# A nanobody against a response regulator receiver protein

The target is a response regulator receiver protein from Desulfovibrionaceae.

Target sequence: MAYTVLFIAPEDSFRQQLSVLLAAQGLLVTEEADPEEAVRVLTDHGADVVLYATGESHEDDLRRIQRMHDAAPKAGIILLENGGSIDFVMEARKRGVWDDILIPFELTELLEKIRAAGKRARPEDKQE

Starting nanobody, numbered sequentially rather than by an antibody scheme: QVQLQESGGGLVQPGGSLRLSCAASGDILSILVVGWYRQSPGKQRELVATILSGGGTYHVYSVKGRFTISRENAKNAWYLQMNSLKPEDTGVYYCHALDKWILESWGQGTQVTVSS

A model of the two together, with the target as the first chain:
């Protein structure tokens, strides 16, 4: 079965076209621009992987990360970040973030991280 | 990085046709996906059509059957064939690319005006 990805990012060309690329790789991508709604979607439907684009407030980001991890502890949360603070990334990892990737990044690097996170979420399905 | 330049816009009557071109230079082999966007007066820039480097295409509902995105690898160019043009298609059309480093590139835009 294909991994499910919840892509939390503003509705813009970056999210639109990256989602197209990820879907072309066989991933089932659900997009959400409102991070508060994304926590509800994750709670109600789950996901194997969460791609979280960091916002303008690291404090808000960390709060949402904690809520998502509490709601779906098996989901692999990957931060897409723009050269943020090392302290922020370390704190996010303490709150359950699986991995992070700095923009700009290679698509292959993101795909490797998504696959690793998805394998953690669904180990028995993955081994087929 | 990639540089993009649009051309082919102009004034056309309803029902007419135009072909927009997007010429790319720079690290062209790194391009993974190209999109055409448009910005109508007073509105935000919106996606019109997308083409993956592997050839898959997508067109938004309002242009499906009328517009066709395509590419010509030998010329490092992408096209938007626009048929059966309507006044609501009026706007500035932008070429957009996302490369293998997930870096965005935009052209400067070409004006399309559909008027009786």
């Amino acid at each position: 079965m294909a991994y499910t990805v919840l892509f939390i990012a503003p509705e813009d060309s970056f999210r639109q076209q990256l989602s197209v690329l990820l879907a072309a790789q066989g991933l089932l991508v659900t997009e959400e621009a409102d991070p508060e709604e994304a926590v509800r979607v994750l709670t109600d439907h789950g996901a194997d992987v969460v791609l979280y684009a960091t916002g303008e407030s690291h404090e808000d980001d960390l709060r949402r990360i904690q809520r998502m991890h509490d709601a779906a502890p098996k989901a692999g949360i990957i931060l897409l970040e723009n050269g943020g603070s090392i302290d922020f990334v370390m704190e996010a990892r303490k709150r359950g973030v699986w991995d992070d990737i700095l923009i700009p990044f290679e698509l292959t690097e993101l795909l490797e991280k998504i696959r690793a996170a998805g394998k953690r979420a669904r180990p028995e399905d993955k081994q087929e | 990085q990639v540089q993009l330049q649009e051309s082919g816009g102009g004034l056309v009557q309803p029902g007419g046709s135009l072909r927009l071109s997007c010429a790319a230079s720079g690290d062209i082999l790194s391009i993974l996906v190209v999109g055409w966007y448009r910005q109508s007066p007073g509105k935000q820039r919106e996606l019109v059509a997308t083409i993956l480097s592997g050839g898959g295409t997508y067109h938004v509902y309002s242009v499906k059957g009328r517009f066709t995105i395509s590419r010509e690898n030998a010329k490092n160019a992408w096209y938007l064939q626009m048929n059966s043009l309507k006044p609501e298609d009026t706007g500035v059309y932008y070429c957009h690319a996302l490369d293998k480093w997930i870096l965005e590139s935009w052209g400067q835009g070409t004006q399309v005006t559909v008027s009786s």

Nothing here is measured in a laboratory: every structure and every effect on binding is a computed prediction.

## Around the target's Gln17

Trial 1 changes the binder's threonine 50 to serine and isoleucine 102 to tyrosine. Thr50, in CDR2, hydrogen-bonds to the target's Gln17, while Ile102, in CDR3, rests against the target's Phe14, Leu18, Phe105 and Leu107. The variant shows sharply reduced predicted binding, so the starting design remains the parent sequence, the best so far. No reliable complex emerges, perhaps because tyrosine is too large and polar for that hydrophobic patch.

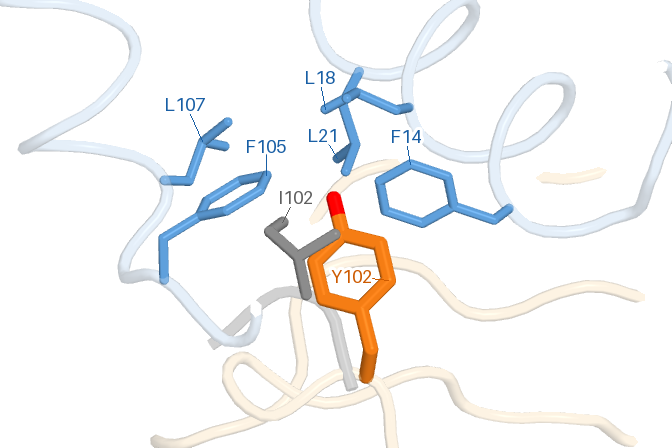
Isoleucine 102 to tyrosine near Phe14, Leu18, Phe105 and Leu107, with the old side chain gray, the new one orange and target residues blue. Throughout, dashed lines are the polar contacts of just the one model drawn; the text goes by what most predictions agree on, which may be fewer bonds.

Trial 2 changes valine 33 to tyrosine and glycine 35 to glutamine, both in CDR1. Val33 contacts the target's Gln17 and Leu21, and Gly35 grazes Gln17. This variant is predicted to be a much weaker binder than the parent sequence. Its placement is uncertain, and the added bulk may leave Gln17 too little room.

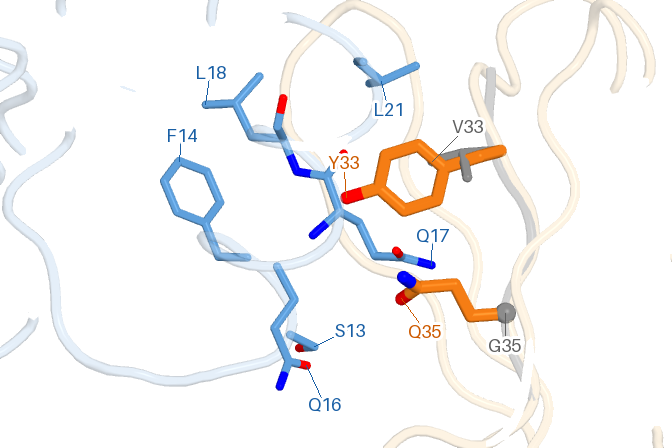
Valine 33 to tyrosine and glycine 35 to glutamine, overlaid on the parent pose near the target's Gln17 and Leu21.

Trial 3 changes glycine 35 to glutamate and histidine 96 to phenylalanine. Gly35 lies at the edge of the target's Gln17, and His96, in CDR3, meets both Ser13 and Gln17. Were the binder to take on these edits, the expected result would be a large loss of binding. The model finds no convincing arrangement. Glutamate may crowd the site, and phenylalanine offers its polar neighbours no hydrogen-bonding groups.

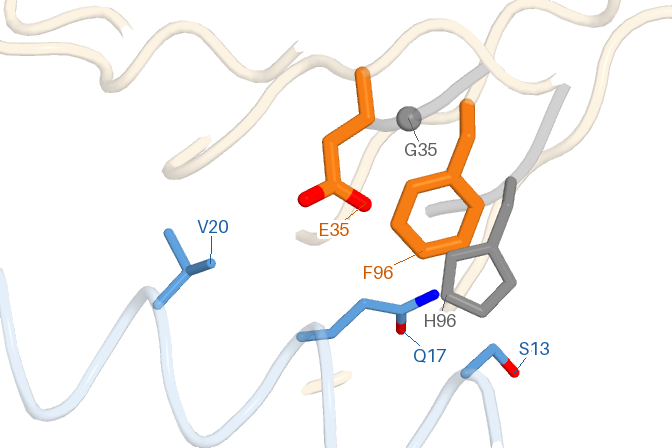
Histidine 96 to phenylalanine and glycine 35 to glutamate beside the target's Ser13 and Gln17.

Trial 4 changes threonine 50 to glutamine and lysine 100 to tyrosine. Thr50 bonds to the target's Gln17, and Lys100, in CDR3, forms a backbone-to-backbone hydrogen bond with the target's Leu107. Relative to the parent sequence, the pair makes a far poorer predicted binder, with no dependable pose. Tyrosine could in principle keep the backbone bond, so suspicion falls tentatively on the longer reach of glutamine.

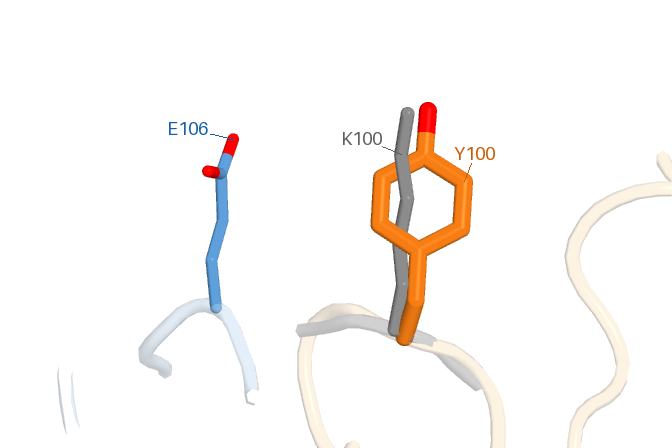
Lysine 100 to tyrosine near the target's Glu106.

Trial 5 changes threonine 50 to asparagine and glutamate 104 to glycine. Thr50 is a hydrogen-bond partner of the target's Gln17. Glu104, in CDR3, bonds to the target's Ser13 and the backbone of Phe14, and also leans on Phe14. Per the model, the edits probably impair recognition severely. No pose is trustworthy, plausibly because glycine removes a carboxylate suited to accepting hydrogen bonds near the start of a helix.

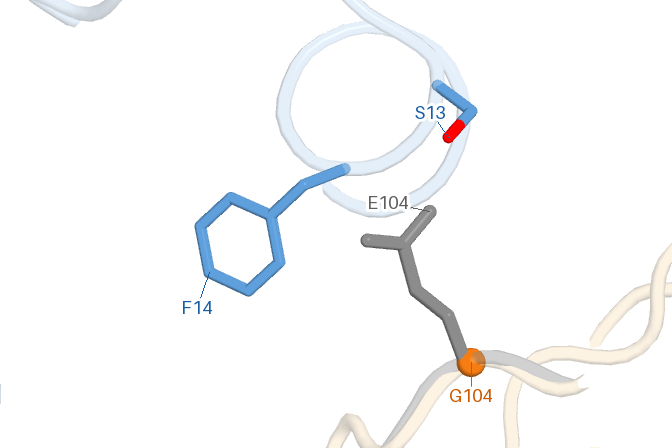
Glutamate 104 to glycine, overlaid on the parent pose at the target's Ser13 and Phe14.

## The helix face and the neighbouring loop

Trial 6 changes leucine 32 to methionine and leucine 98 to glutamine. Leu32, in CDR1, touches the target's Leu21 and Leu107, and Leu98, in CDR3, touches Gln17. Once these edits are introduced, the modelled interaction weakens greatly. The complex is poorly defined; a polar amide at 98 may be ill suited to the hydrophobic helix face beyond Gln17.

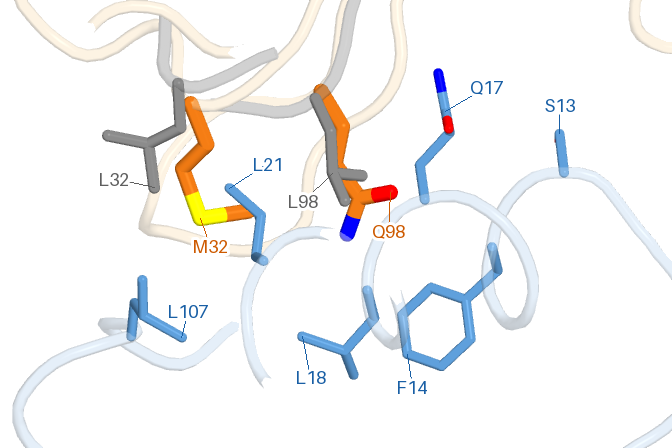
Leucine 98 to glutamine and leucine 32 to methionine, overlaid on the parent pose near the target's Gln17, Leu21 and Leu107.

Trial 7 changes leucine 52 to phenylalanine and leucine 98 to tyrosine. Leu52, in CDR2, covers the target's Val20 and Ala24, while Leu98 adjoins Gln17. The variant shows greatly reduced predicted binding. It has no settled placement, suggesting that one or both rigid rings fit the helix less well than leucine.

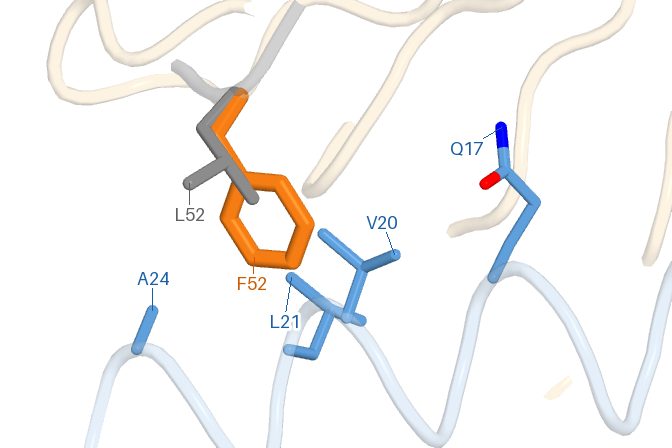
Leucine 52 to phenylalanine, overlaid on the parent pose by the target's Val20, Leu21 and Ala24.

Trial 8 changes leucine 98 to tryptophan and glutamate 104 to leucine, replacing the residues that meet the target's Gln17 and its Ser13 and Phe14, respectively. This variant is computed to be a far weaker binder than the parent sequence. No credible complex appears. Tryptophan may be too large, and the leucine side chain cannot make glutamate's hydrogen bonds.

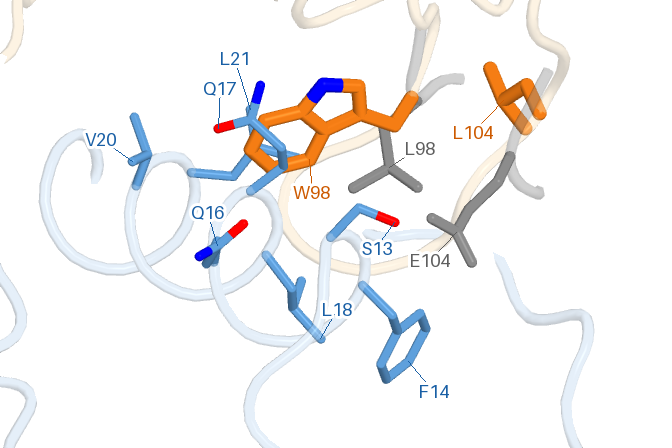
Leucine 98 to tryptophan and glutamate 104 to leucine, overlaid on the parent pose near the target's Ser13, Phe14 and Gln17.

Trial 9 changes leucine 98 to isoleucine and leucine 103 to tyrosine. Leu98 sits against the target's Gln17, and Leu103, also in CDR3, against the target's loop residue Pro104. Adopting both would bring a large predicted loss of binding. The pose is unresolved. Isoleucine matches leucine in size but branches nearer the backbone, so shape may matter, although the tyrosine could equally be responsible.

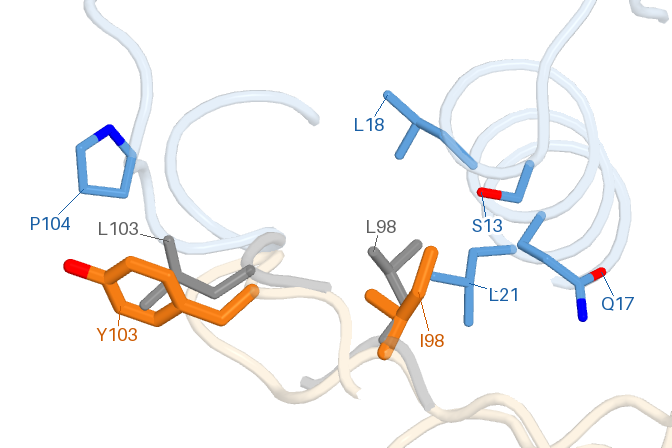
Leucine 98 to isoleucine and leucine 103 to tyrosine near the target's Gln17 and Pro104.

Trial 10 changes histidine 96 to serine and tryptophan 101 to methionine. His96 contacts the target's Ser13 and Gln17. Trp101, in CDR3, pairs its backbone with the target's Phe105, and both lies against and hydrogen-bonds to Glu106. The edits make a much poorer predicted binder than the parent sequence.

Ser96 only brushes Gln17. Met101 keeps the backbone pairing and touches Phe105 and Glu106, but lacks the Glu106 hydrogen bond. The binder's Tyr37 and Thr50 also lose their bonds to the target's Gln16 and Gln17, suggesting that the wider polar network has loosened.

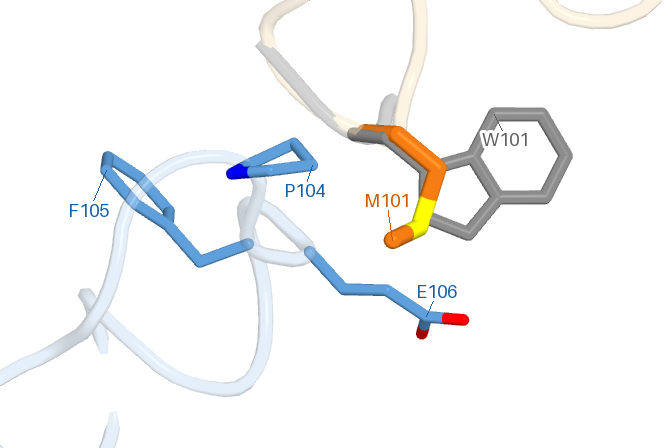
Tryptophan 101 to methionine beside the target's Pro104, Phe105 and Glu106.

## The patch around the target's Val20 and Ala24

Trial 11 changes leucine 52 to tyrosine and leucine 98 to phenylalanine. The first leucine meets the target's Val20 and Ala24, the second Gln17. Per the model, recognition is probably badly impaired. As in trial 7, rings at both positions yield no reliable pose, and their bulk is a plausible cause.

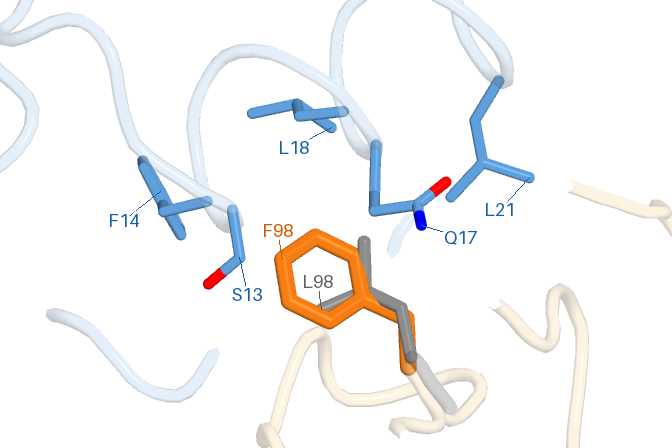
Leucine 98 to phenylalanine near the target's Phe14, Gln17, Leu18 and Leu21.

Trial 12 changes valine 34 to isoleucine and leucine 52 to arginine. Val34, in CDR1, makes only glancing contact with the target's Gln17, whereas Leu52 lies on Val20 and Ala24. With these edits, the computed interaction weakens sharply. The binder finds no definite position, possibly because that nonpolar patch offers arginine's charge no partner.

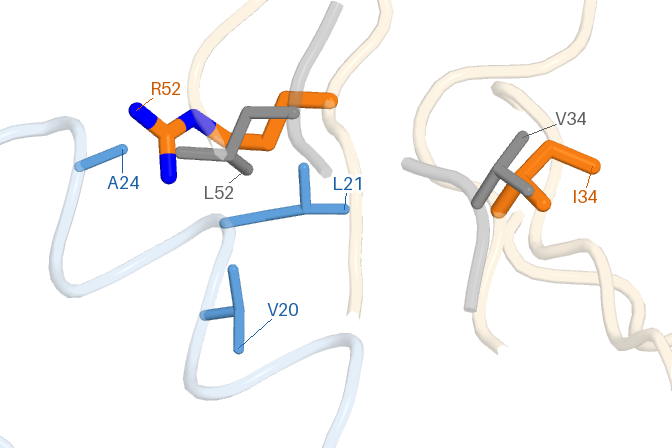
Leucine 52 to arginine and valine 34 to isoleucine, with the target's Val20, Leu21 and Ala24.

Trial 13 changes valine 33 to isoleucine and leucine 52 to phenylalanine. Val33 touches the target's Gln17 and Leu21, and Leu52 touches Val20 and Ala24. The variant shows reduced predicted binding, so the parent sequence is still the starting design.

The binder shifts on the target: Ile33 now meets Phe14 and Gln17, and Phe52 meets Leu21, Phe105, Glu106 and Leu107. The binder's Leu32 trades the target's Leu21 and Leu107 for Pro104. The larger side chains seem to favor a different, less complementary fit.

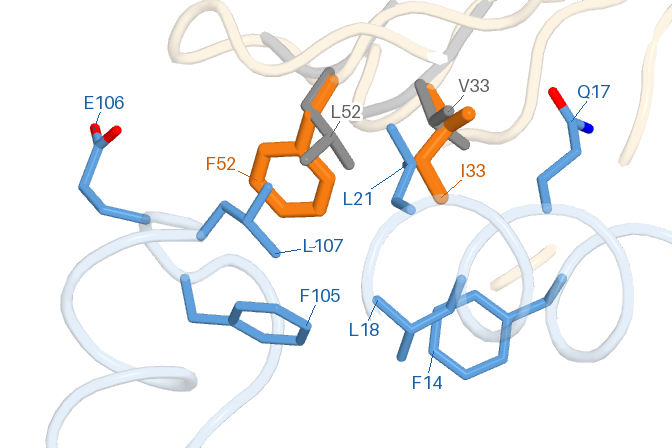
Leucine 52 to phenylalanine and valine 33 to isoleucine, with the old binder overlaid on the new pose near the target's Phe14, Gln17, Leu21 and Phe105.

## CDR3 between helix and loop

Trial 14 changes leucine 98 to methionine and lysine 100 to arginine. Leu98 contacts the target's Gln17, and Lys100 pairs its backbone with the target's Leu107. This variant is predicted to be a stronger binder and becomes the parent sequence.

Arg100 keeps the backbone bond, while Met98 reaches the target's Phe14, Leu18 and Leu21 as well as Gln17. A flexible, unbranched, nonpolar chain may enter space that branched or aromatic ones cannot, though the two edits are not tested separately.

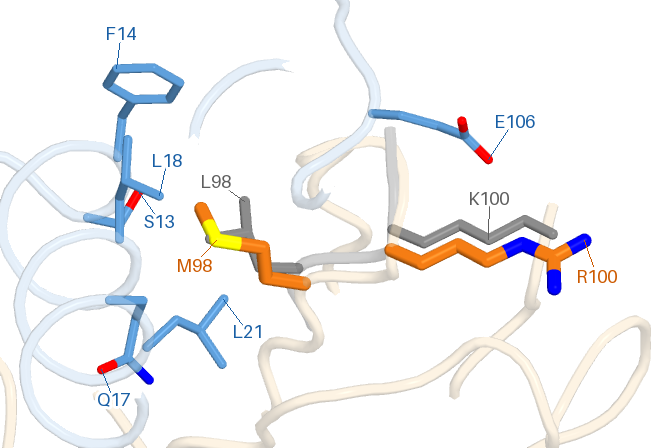
Leucine 98 to methionine and lysine 100 to arginine near the target's Phe14, Gln17, Leu18, Leu21 and Glu106.

Trial 15 changes methionine 98 to phenylalanine and isoleucine 102 to methionine. Met98 spans the target's Phe14, Gln17, Leu18 and Leu21, and Ile102 now rests on Phe14, Phe105 and Leu107. Taking on these edits would cause a large predicted loss of binding, and neither is kept. No dependable complex forms, again consistent with a ring fitting poorly at 98, although losing isoleucine's compact shape may also contribute.

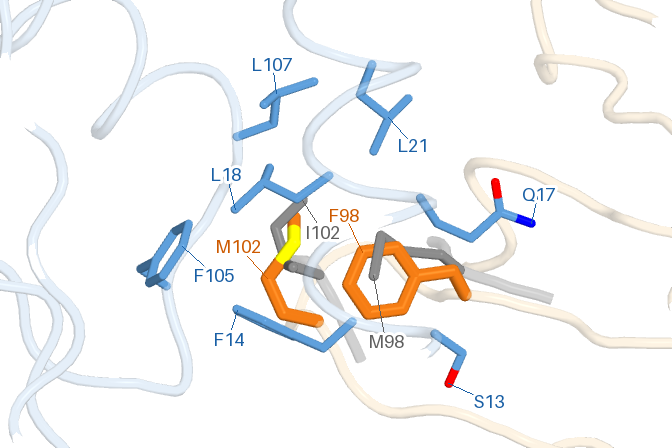
Methionine 98 to phenylalanine and isoleucine 102 to methionine among the target's Phe14, Leu18, Leu21, Phe105 and Leu107.

Trial 16 changes aspartate 99 to threonine and leucine 103 to glutamine, both in CDR3. Asp99 has no persistent contact with the target, and Leu103 touches the target's Pro104. Relative to the parent sequence, the edits make a better predicted binder, and both are carried forward. Neither new residue holds a steady contact, so the contacts do not explain the gain.

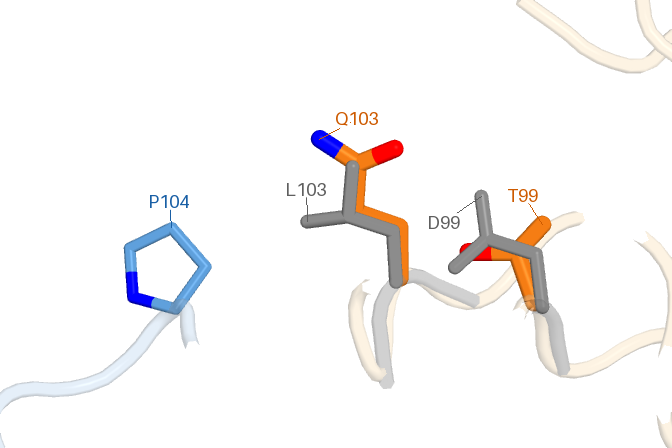
Leucine 103 to glutamine and aspartate 99 to threonine, with the target's Pro104.

Trial 17 changes valine 34 to alanine and arginine 100 to lysine. Val34 skims the target's Gln17, and Arg100 makes the backbone bond to the target's Leu107. Per the model, the edits probably impair recognition, and the parent sequence stands. Both contacts persist, but the binder's Met98 loses the target's Leu18. Either edit might subtly alter how CDR3 is supported.

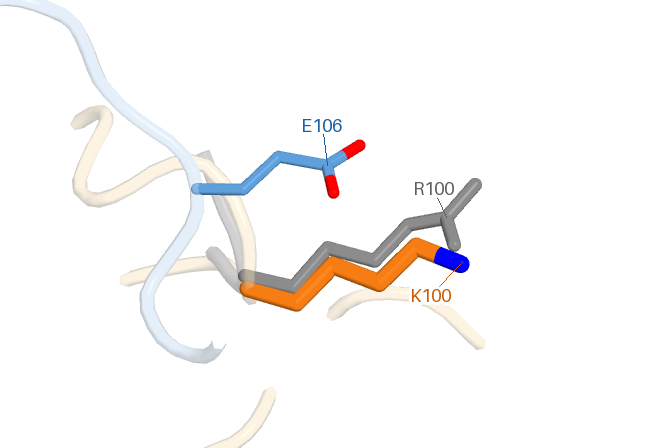
Arginine 100 to lysine near the target's Glu106.

## What the target wants

The best design comes from trial 16 and carries Met98, Thr99, Arg100 and Gln103. It is predicted to bind far better than the starting nanobody, with a confidently modelled interface.

Final sequence: QVQLQESGGGLVQPGGSLRLSCAASGDILSILVVGWYRQSPGKQRELVATILSGGGTYHVYSVKGRFTISRENAKNAWYLQMNSLKPEDTGVYYCHAMTRWIQESWGQGTQVTVSS

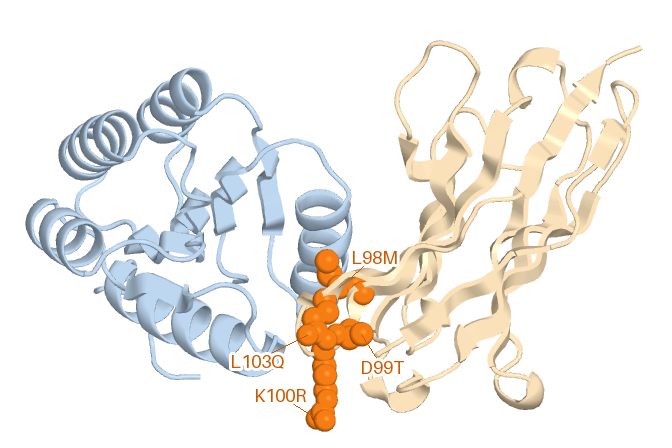
The final complex, with the target pale blue, the binder pale orange and the side chains that differ from the start as orange spheres.

The predictions favor aliphatic side chains on the target's hydrophobic surface. The binder's Met98 and Ile102 together cover Phe14, Leu18, Leu21, Phe105 and Leu107, while its Leu32, Val33 and Leu52 gather around Leu21, with Leu52 extending to Val20 and Ala24.

They also favor keeping the polar contacts: the binder's Thr50 bonded to Gln17, Tyr37 to Gln16, and Glu104 to Ser13 and the Phe14 backbone, with His96 beside Ser13 and Gln17. Along the target's loop, the binder's Arg100 pairs its backbone with Leu107 and Trp101 rests on Glu106. Position 103 needs no hydrophobic contact.

Because every trial pairs edits, individual blame is uncertain. Still, the predictions argue against rings at binder positions 33, 52, 98 and 102, a charge at 52, long side chains at 35, and replacing Thr50, His96 or Glu104.